Q: The target is a Bacteroidota peptidase M15A C-terminal domain-containing protein, possibly just one domain: MSPVKNGADVKKLVTNKKLSATKCNKGCTIHKLTHSKPYLVPAANKVLNEIAHQFYNRTKSTFTVTSITRTLHDQKSLRKVNVNAKNSVSSHNYGASFDASYIRFNNKRAENPRLENALYNILSDFQKKGKIYFIKESKQRCFHVTVRS

The starting design is a 93-residue minibinder: SDDDDEDEEEEAEELAEELEEGGLSPEQRRQNIRRLKAFAMSSMNNMFQYEKMIKFAQAEGDSNPNYKKDLKLLNALRAGAYQNSLEYLKAAQ

A model of the two together, with the target as the first chain:
């Protein structure tokens, strides 16, 4: 999938069923999104919900999604000072990535090593099965998840 | 801060904008510079994580039917993380 250009492109992609609205089950909630859009490619929404389902089943808890799809336009608007960065891309531009906070569980912002490990183990299993790539972004305190084709 | 879960790029842009606009005390300037350097290091770490995934995808080769598509995506993500690190260092100068 090409990078999502702007809000009009999001609307076009939703109309053409190449993006769909992201909805959480009991295993996740979506935090206020200030610079991203709650839309993913359908396959990525499915994987997010599978991860969230397993997380709830194992922990009876909810993790928080803090970032989803960001358009290239949104990214340029954020880069007021670094205008020369227009050629860099984020994984969030492709509609296949989301951030899962590892310090926001059950709508509370607090370190929770038990729940962080549980989420990490689920993500590790999905990566081993070839469903995702994920990295730990220590500064942002999130797992950055990219769903594989 | 309690709302510091925002996108890494948003926080880094605010720090850089504050440095450019002026009005910061010397201590506040040093703090913003320090934070931008931490973002640069984090972006370099992200780049290294994508490099490991690229090596794994290369080793899978044809056993992954999406091999070429995955490599194209991973290479773009690696390049983006590298560029972010350079931009954060430039803003911290």

How does it sit?

A: All structures and outcomes here are computed, with no experimental test. The binder's acidic N-terminus and first helix meet the target's Arg70, Arg79, Arg104 and Arg109 and the loop around Val81. Its second helix lies against the target strand carrying Tyr133 and Ile135, while its third reaches Tyr133, Arg148 and Arg79.

Q: In the first round, is changing binder Met53 to Tyr a downgrade?

A: Yes, a predicted downgrade. Met53 rests against the target's Tyr133, Phe134 and Ile135, and the variant has no reliable pose. A rigid ring may not fit where flexible methionine does.

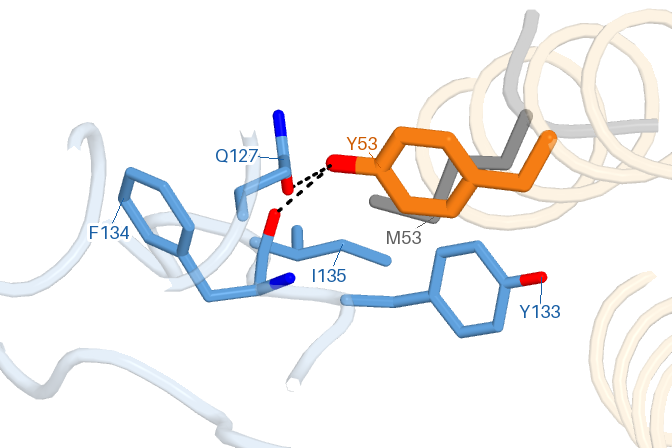
Met53 to Tyr near target Tyr133, Phe134 and Ile135, with the old side chain gray, the new one orange and target residues blue. Here and below, any dashes link polar atoms that lie close in one sampled model; some don't hold up in repeat predictions, and the text doesn't count them.

Q: Does binder Tyr50 to Gln damage binding?

A: It does; predicted binding suffers. Tyr50 covers target Ile135, and with glutamine the placement becomes uncertain. A smaller, polar side chain is probably a poor cover for that hydrophobic surface.

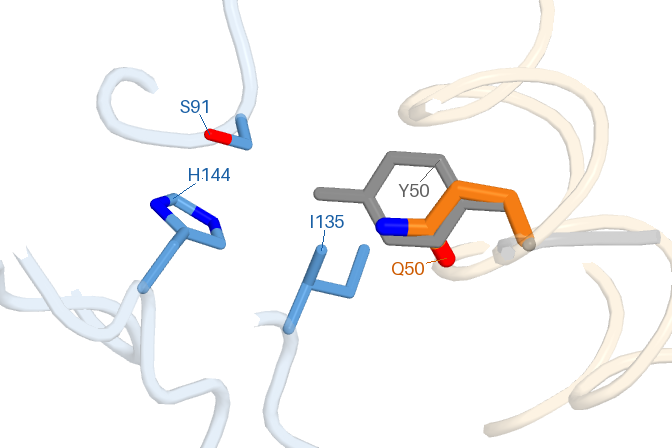
Tyr50 to Gln near target Ser91, Ile135 and His144.

Q: Can I order binder Asn46 to Glu without losing binding?

A: No, binding is expected to drop. Asn46 also leans on target Ile135, and the variant finds no convincing pose. Extra length, or a negative charge near target Glu137, could be responsible.

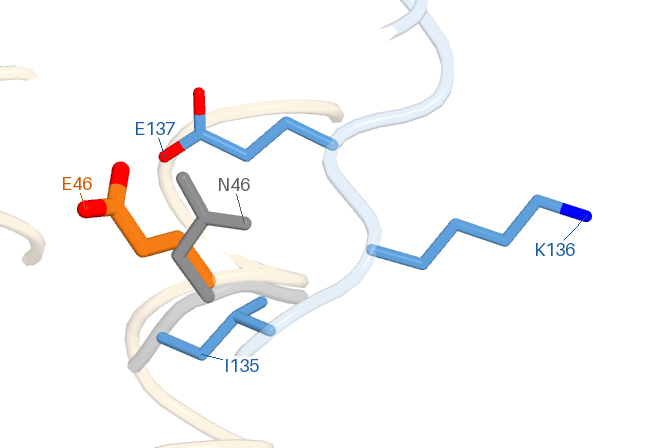
Asn46 to Glu near target Ile135, Lys136 and Glu137.

Q: Should binder Glu17 to Asp count as a downgrade?

A: No, it is modeled as a lateral move and is not kept. The shorter acid trades contact with target Val81 for neighboring Lys80, suggesting some tolerance here.

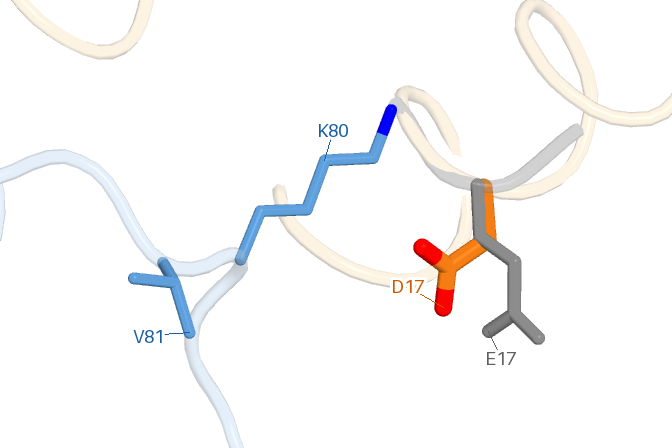
Glu17 to Asp near target Lys80 and Val81.

Q: Assess whether binder Ala16 to Leu harms binding.

A: It doesn't; predicted binding is stable. Alanine only grazes target Val81, and leucine makes no lasting target contact, so its bulk seems to add nothing. Alanine stays.

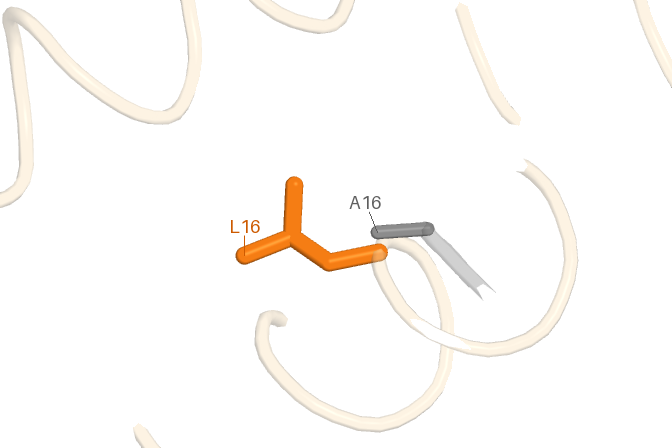
Ala16 to Leu, with the old binder laid onto the new pose and no target residue close enough to draw.

Q: Is binder Leu74 to Phe safe to order?

A: No, the prediction is weaker binding. Leu74 sits against target Tyr133, whereas the phenylalanine variant cannot be placed with confidence. Being hydrophobic is apparently not enough here.

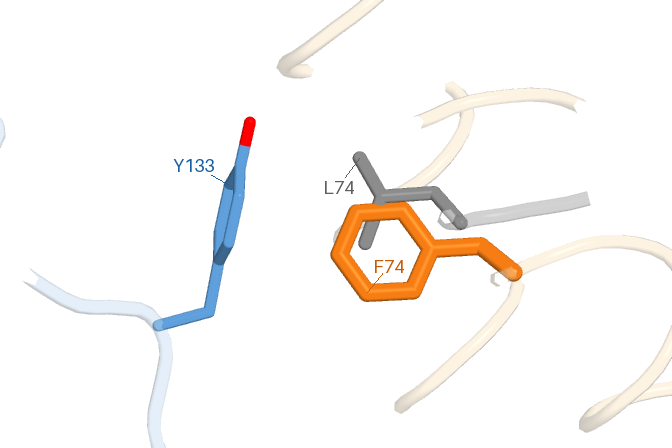
Leu74 to Phe near target Tyr133.

Q: Would binder Glu9 to Gln be a step down?

A: No, a sideways step in the predictions, so Glu9 remains. The neutral amide gives up salt bridges to target Arg70 and Arg79 but still touches Arg79. Those charge pairs appear dispensable.

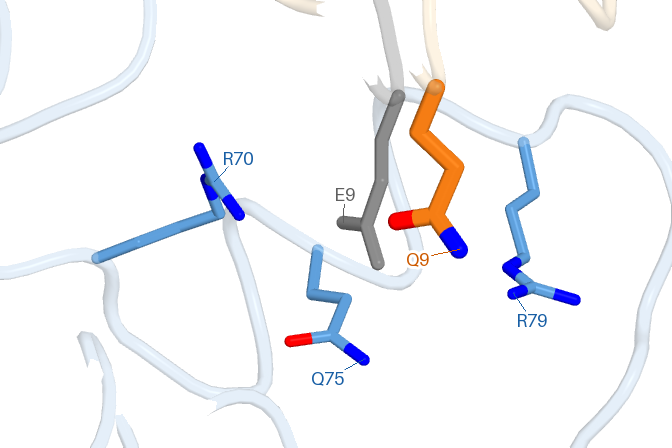
Glu9 to Gln near target Arg70, Gln75 and Arg79.

Q: Does binder Glu8 to Ala hurt binding?

A: It doesn't; predicted binding improves greatly, and this becomes the best design so far. Glu8 touches target Gln140 but lies close to the like-charged Glu137. Alanine keeps the Gln140 contact and probably relieves the repulsion. Binder Glu13 also gains a salt bridge to target Arg79.

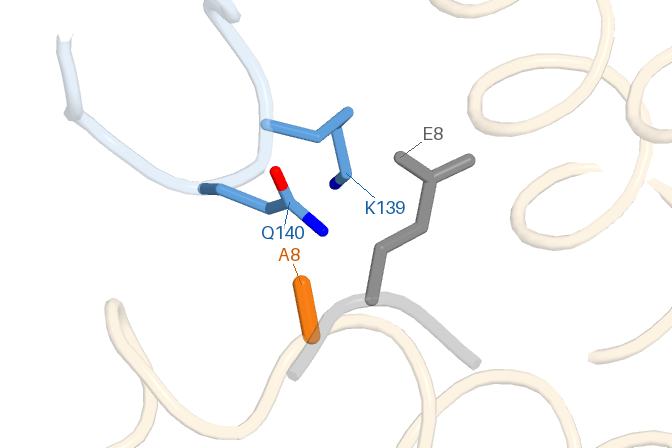
Glu8 to Ala near target Lys139 and Gln140.

Q: With Ala8 in place, can I order binder Glu13 to Ala without worry?

A: No, modeled binding drops. Besides that salt bridge, Glu13 lies along target Leu78 and Arg79 and hydrogen-bonds to the backbone of Lys80 and Val81. Alanine cannot make those bonds and only brushes Leu78 and Arg79.

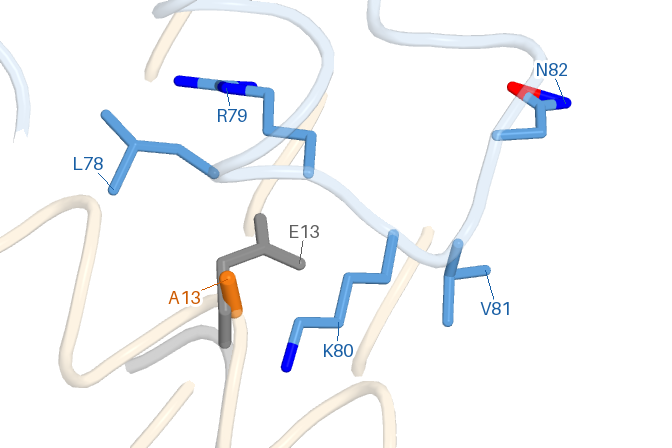
Glu13 to Ala beside the target stretch from Leu78 to Asn82.

Q: Is binder Glu10 to Asp a downgrade from the best design so far?

A: Yes, a large predicted downgrade. Glu10 hydrogen-bonds to target His35 and rests against it and Leu78, while aspartate leaves no trustworthy pose. The charge is unchanged, so reach probably matters.

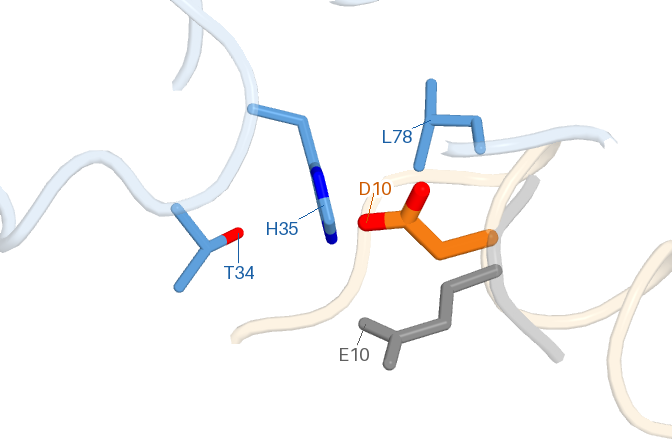
Glu10 to Asp near target Thr34, His35 and Leu78.

Q: Assess whether binder Glu6 to Asp damages binding.

A: It does; computed binding suffers. Glu6 hardly reaches target Thr66, whereas aspartate touches it, hydrogen-bonds to His31 and forms a salt bridge with Arg104. Binder Glu13 loses its bridge to target Arg79, but the contacts do not clearly explain the decline.

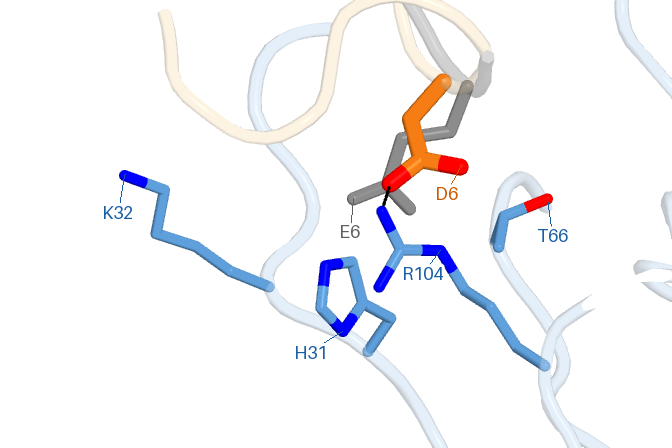
Glu6 to Asp near target His31, Thr66 and Arg104.

Q: Could I order binder Asn46 to His and keep binding?

A: No, binding is expected to fall sharply. Asparagine's fit against target Ile135 gives way to an uncertain pose. Both histidine and glutamate are larger and fare worse, which suggests limited room.

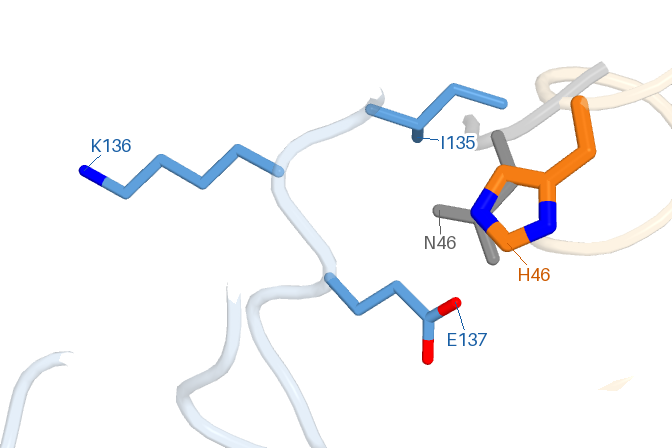
Asn46 to His near target Ile135, Lys136 and Glu137.

Q: Should binder Leu74 to Met be considered a downgrade?

A: Yes, a severe one in the predictions. Methionine still meets target Tyr133, but binder Glu13 and Glu87 lose their salt bridges to target Arg79. Taken with the phenylalanine result, this suggests leucine's branched shape helps seat the binder.

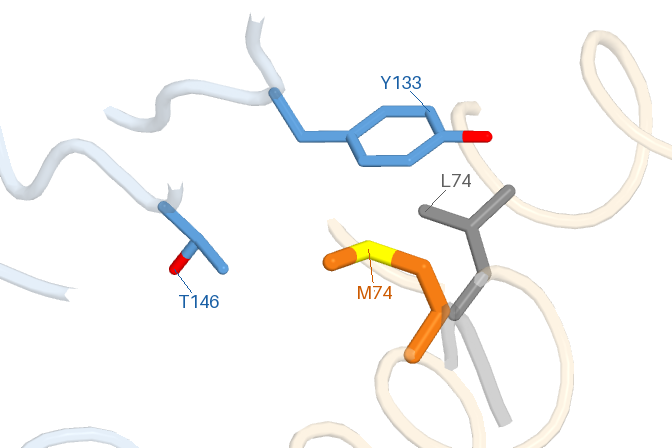
Leu74 to Met near target Tyr133 and Thr146.

Q: Does binder Asp70 to Val damage binding?

A: It does; predicted binding suffers badly. Asp70 forms a salt bridge with target Arg148, and the variant has no dependable pose. Valine cannot pair with that charge and also suits helices poorly, so either could contribute.

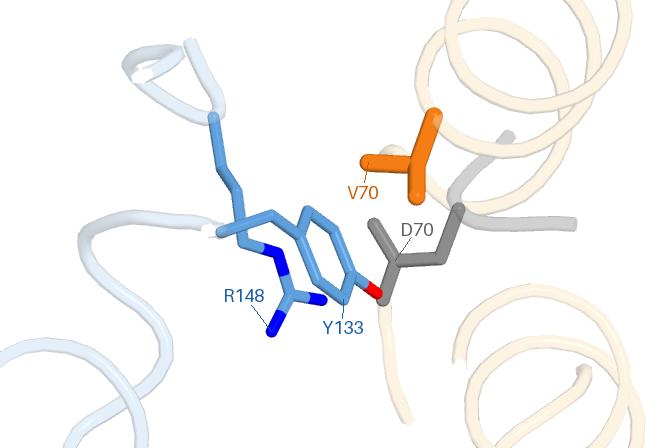
Asp70 to Val near target Tyr133 and Arg148.

Q: Can I order binder Glu87 to Asn without sacrificing binding?

A: Yes, binding is predicted to improve, and the substitution joins Ala8 in the best design so far. Glutamate's salt bridge to target Arg79 and hydrogen bond to Asn82 give way to simple contact with Asn82. Far away, binder Asp5 gains contact with target Gln140. The local contacts do not explain the improvement.

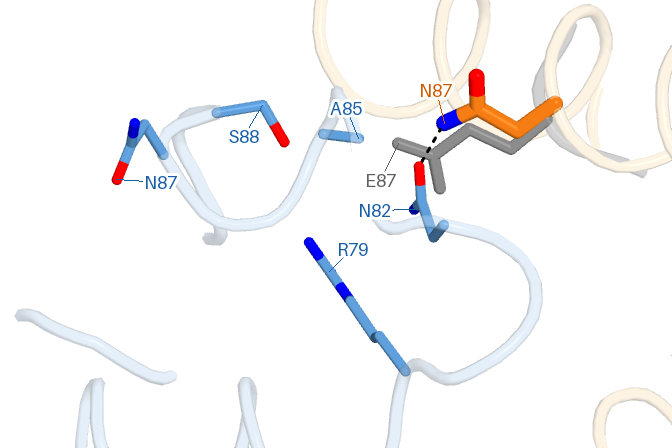
Glu87 to Asn near target Arg79, Asn82 and Ala85.

Q: On that background, is binder Glu13 to Ala a downgrade?

A: Yes, a large predicted downgrade. Here Glu13 has no salt bridge to target Arg79, yet it still lies against Leu78, Arg79 and Val81 and bonds to the backbone of Lys80 and Val81. Alanine merely skims Leu78. Its poor showing on both backgrounds suggests that this snug fit and backbone bonding matter even without the charge pair.

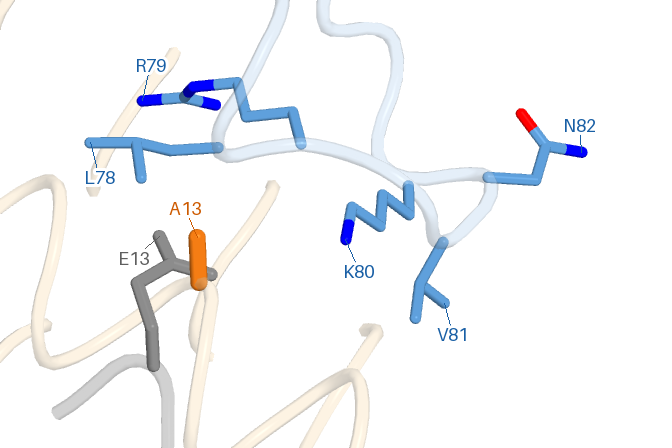
Glu13 to Ala in the Asn87 design, beside target Leu78 to Asn82.

Q: Which design is best overall?

A: The one carrying Glu8 to Ala and Glu87 to Asn, which has a confidently modeled interface and is predicted to be far better than the start: SDDDDEDAEEEAEELAEELEEGGLSPEQRRQNIRRLKAFAMSSMNNMFQYEKMIKFAQAEGDSNPNYKKDLKLLNALRAGAYQNSLNYLKAAQ

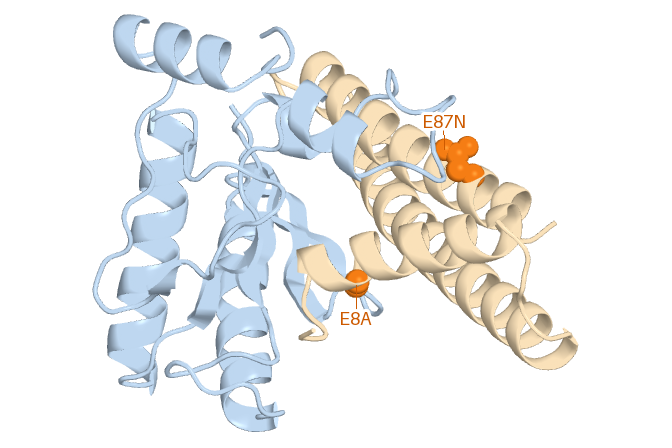
The final complex, with the target pale blue, the binder pale orange and the Ala8 and Asn87 side chains as orange spheres.

Q: What does this target want from a binder?

A: The predictions favor a closely fitted surface over the target's Tyr133 and Ile135, supplied by binder Met53, Tyr50, Leu74 and a compact Asn46. They also favor selected binder acids: Asp70 facing target Arg148, Glu13 reaching the backbone of target Lys80 and Val81, and glutamate over aspartate at positions 6 and 10, although Glu10 makes no clear contact in the final model.

Not every acid is needed. The models prefer small, neutral alanine at binder position 8, near target Glu137, and asparagine at 87, while positions 9, 16 and 17 tolerate the substitutions tried. They argue against enlarging binder residues 46 or 53, replacing Leu74 or Tyr50, trimming Glu13, or judging a substitution by its new contacts alone.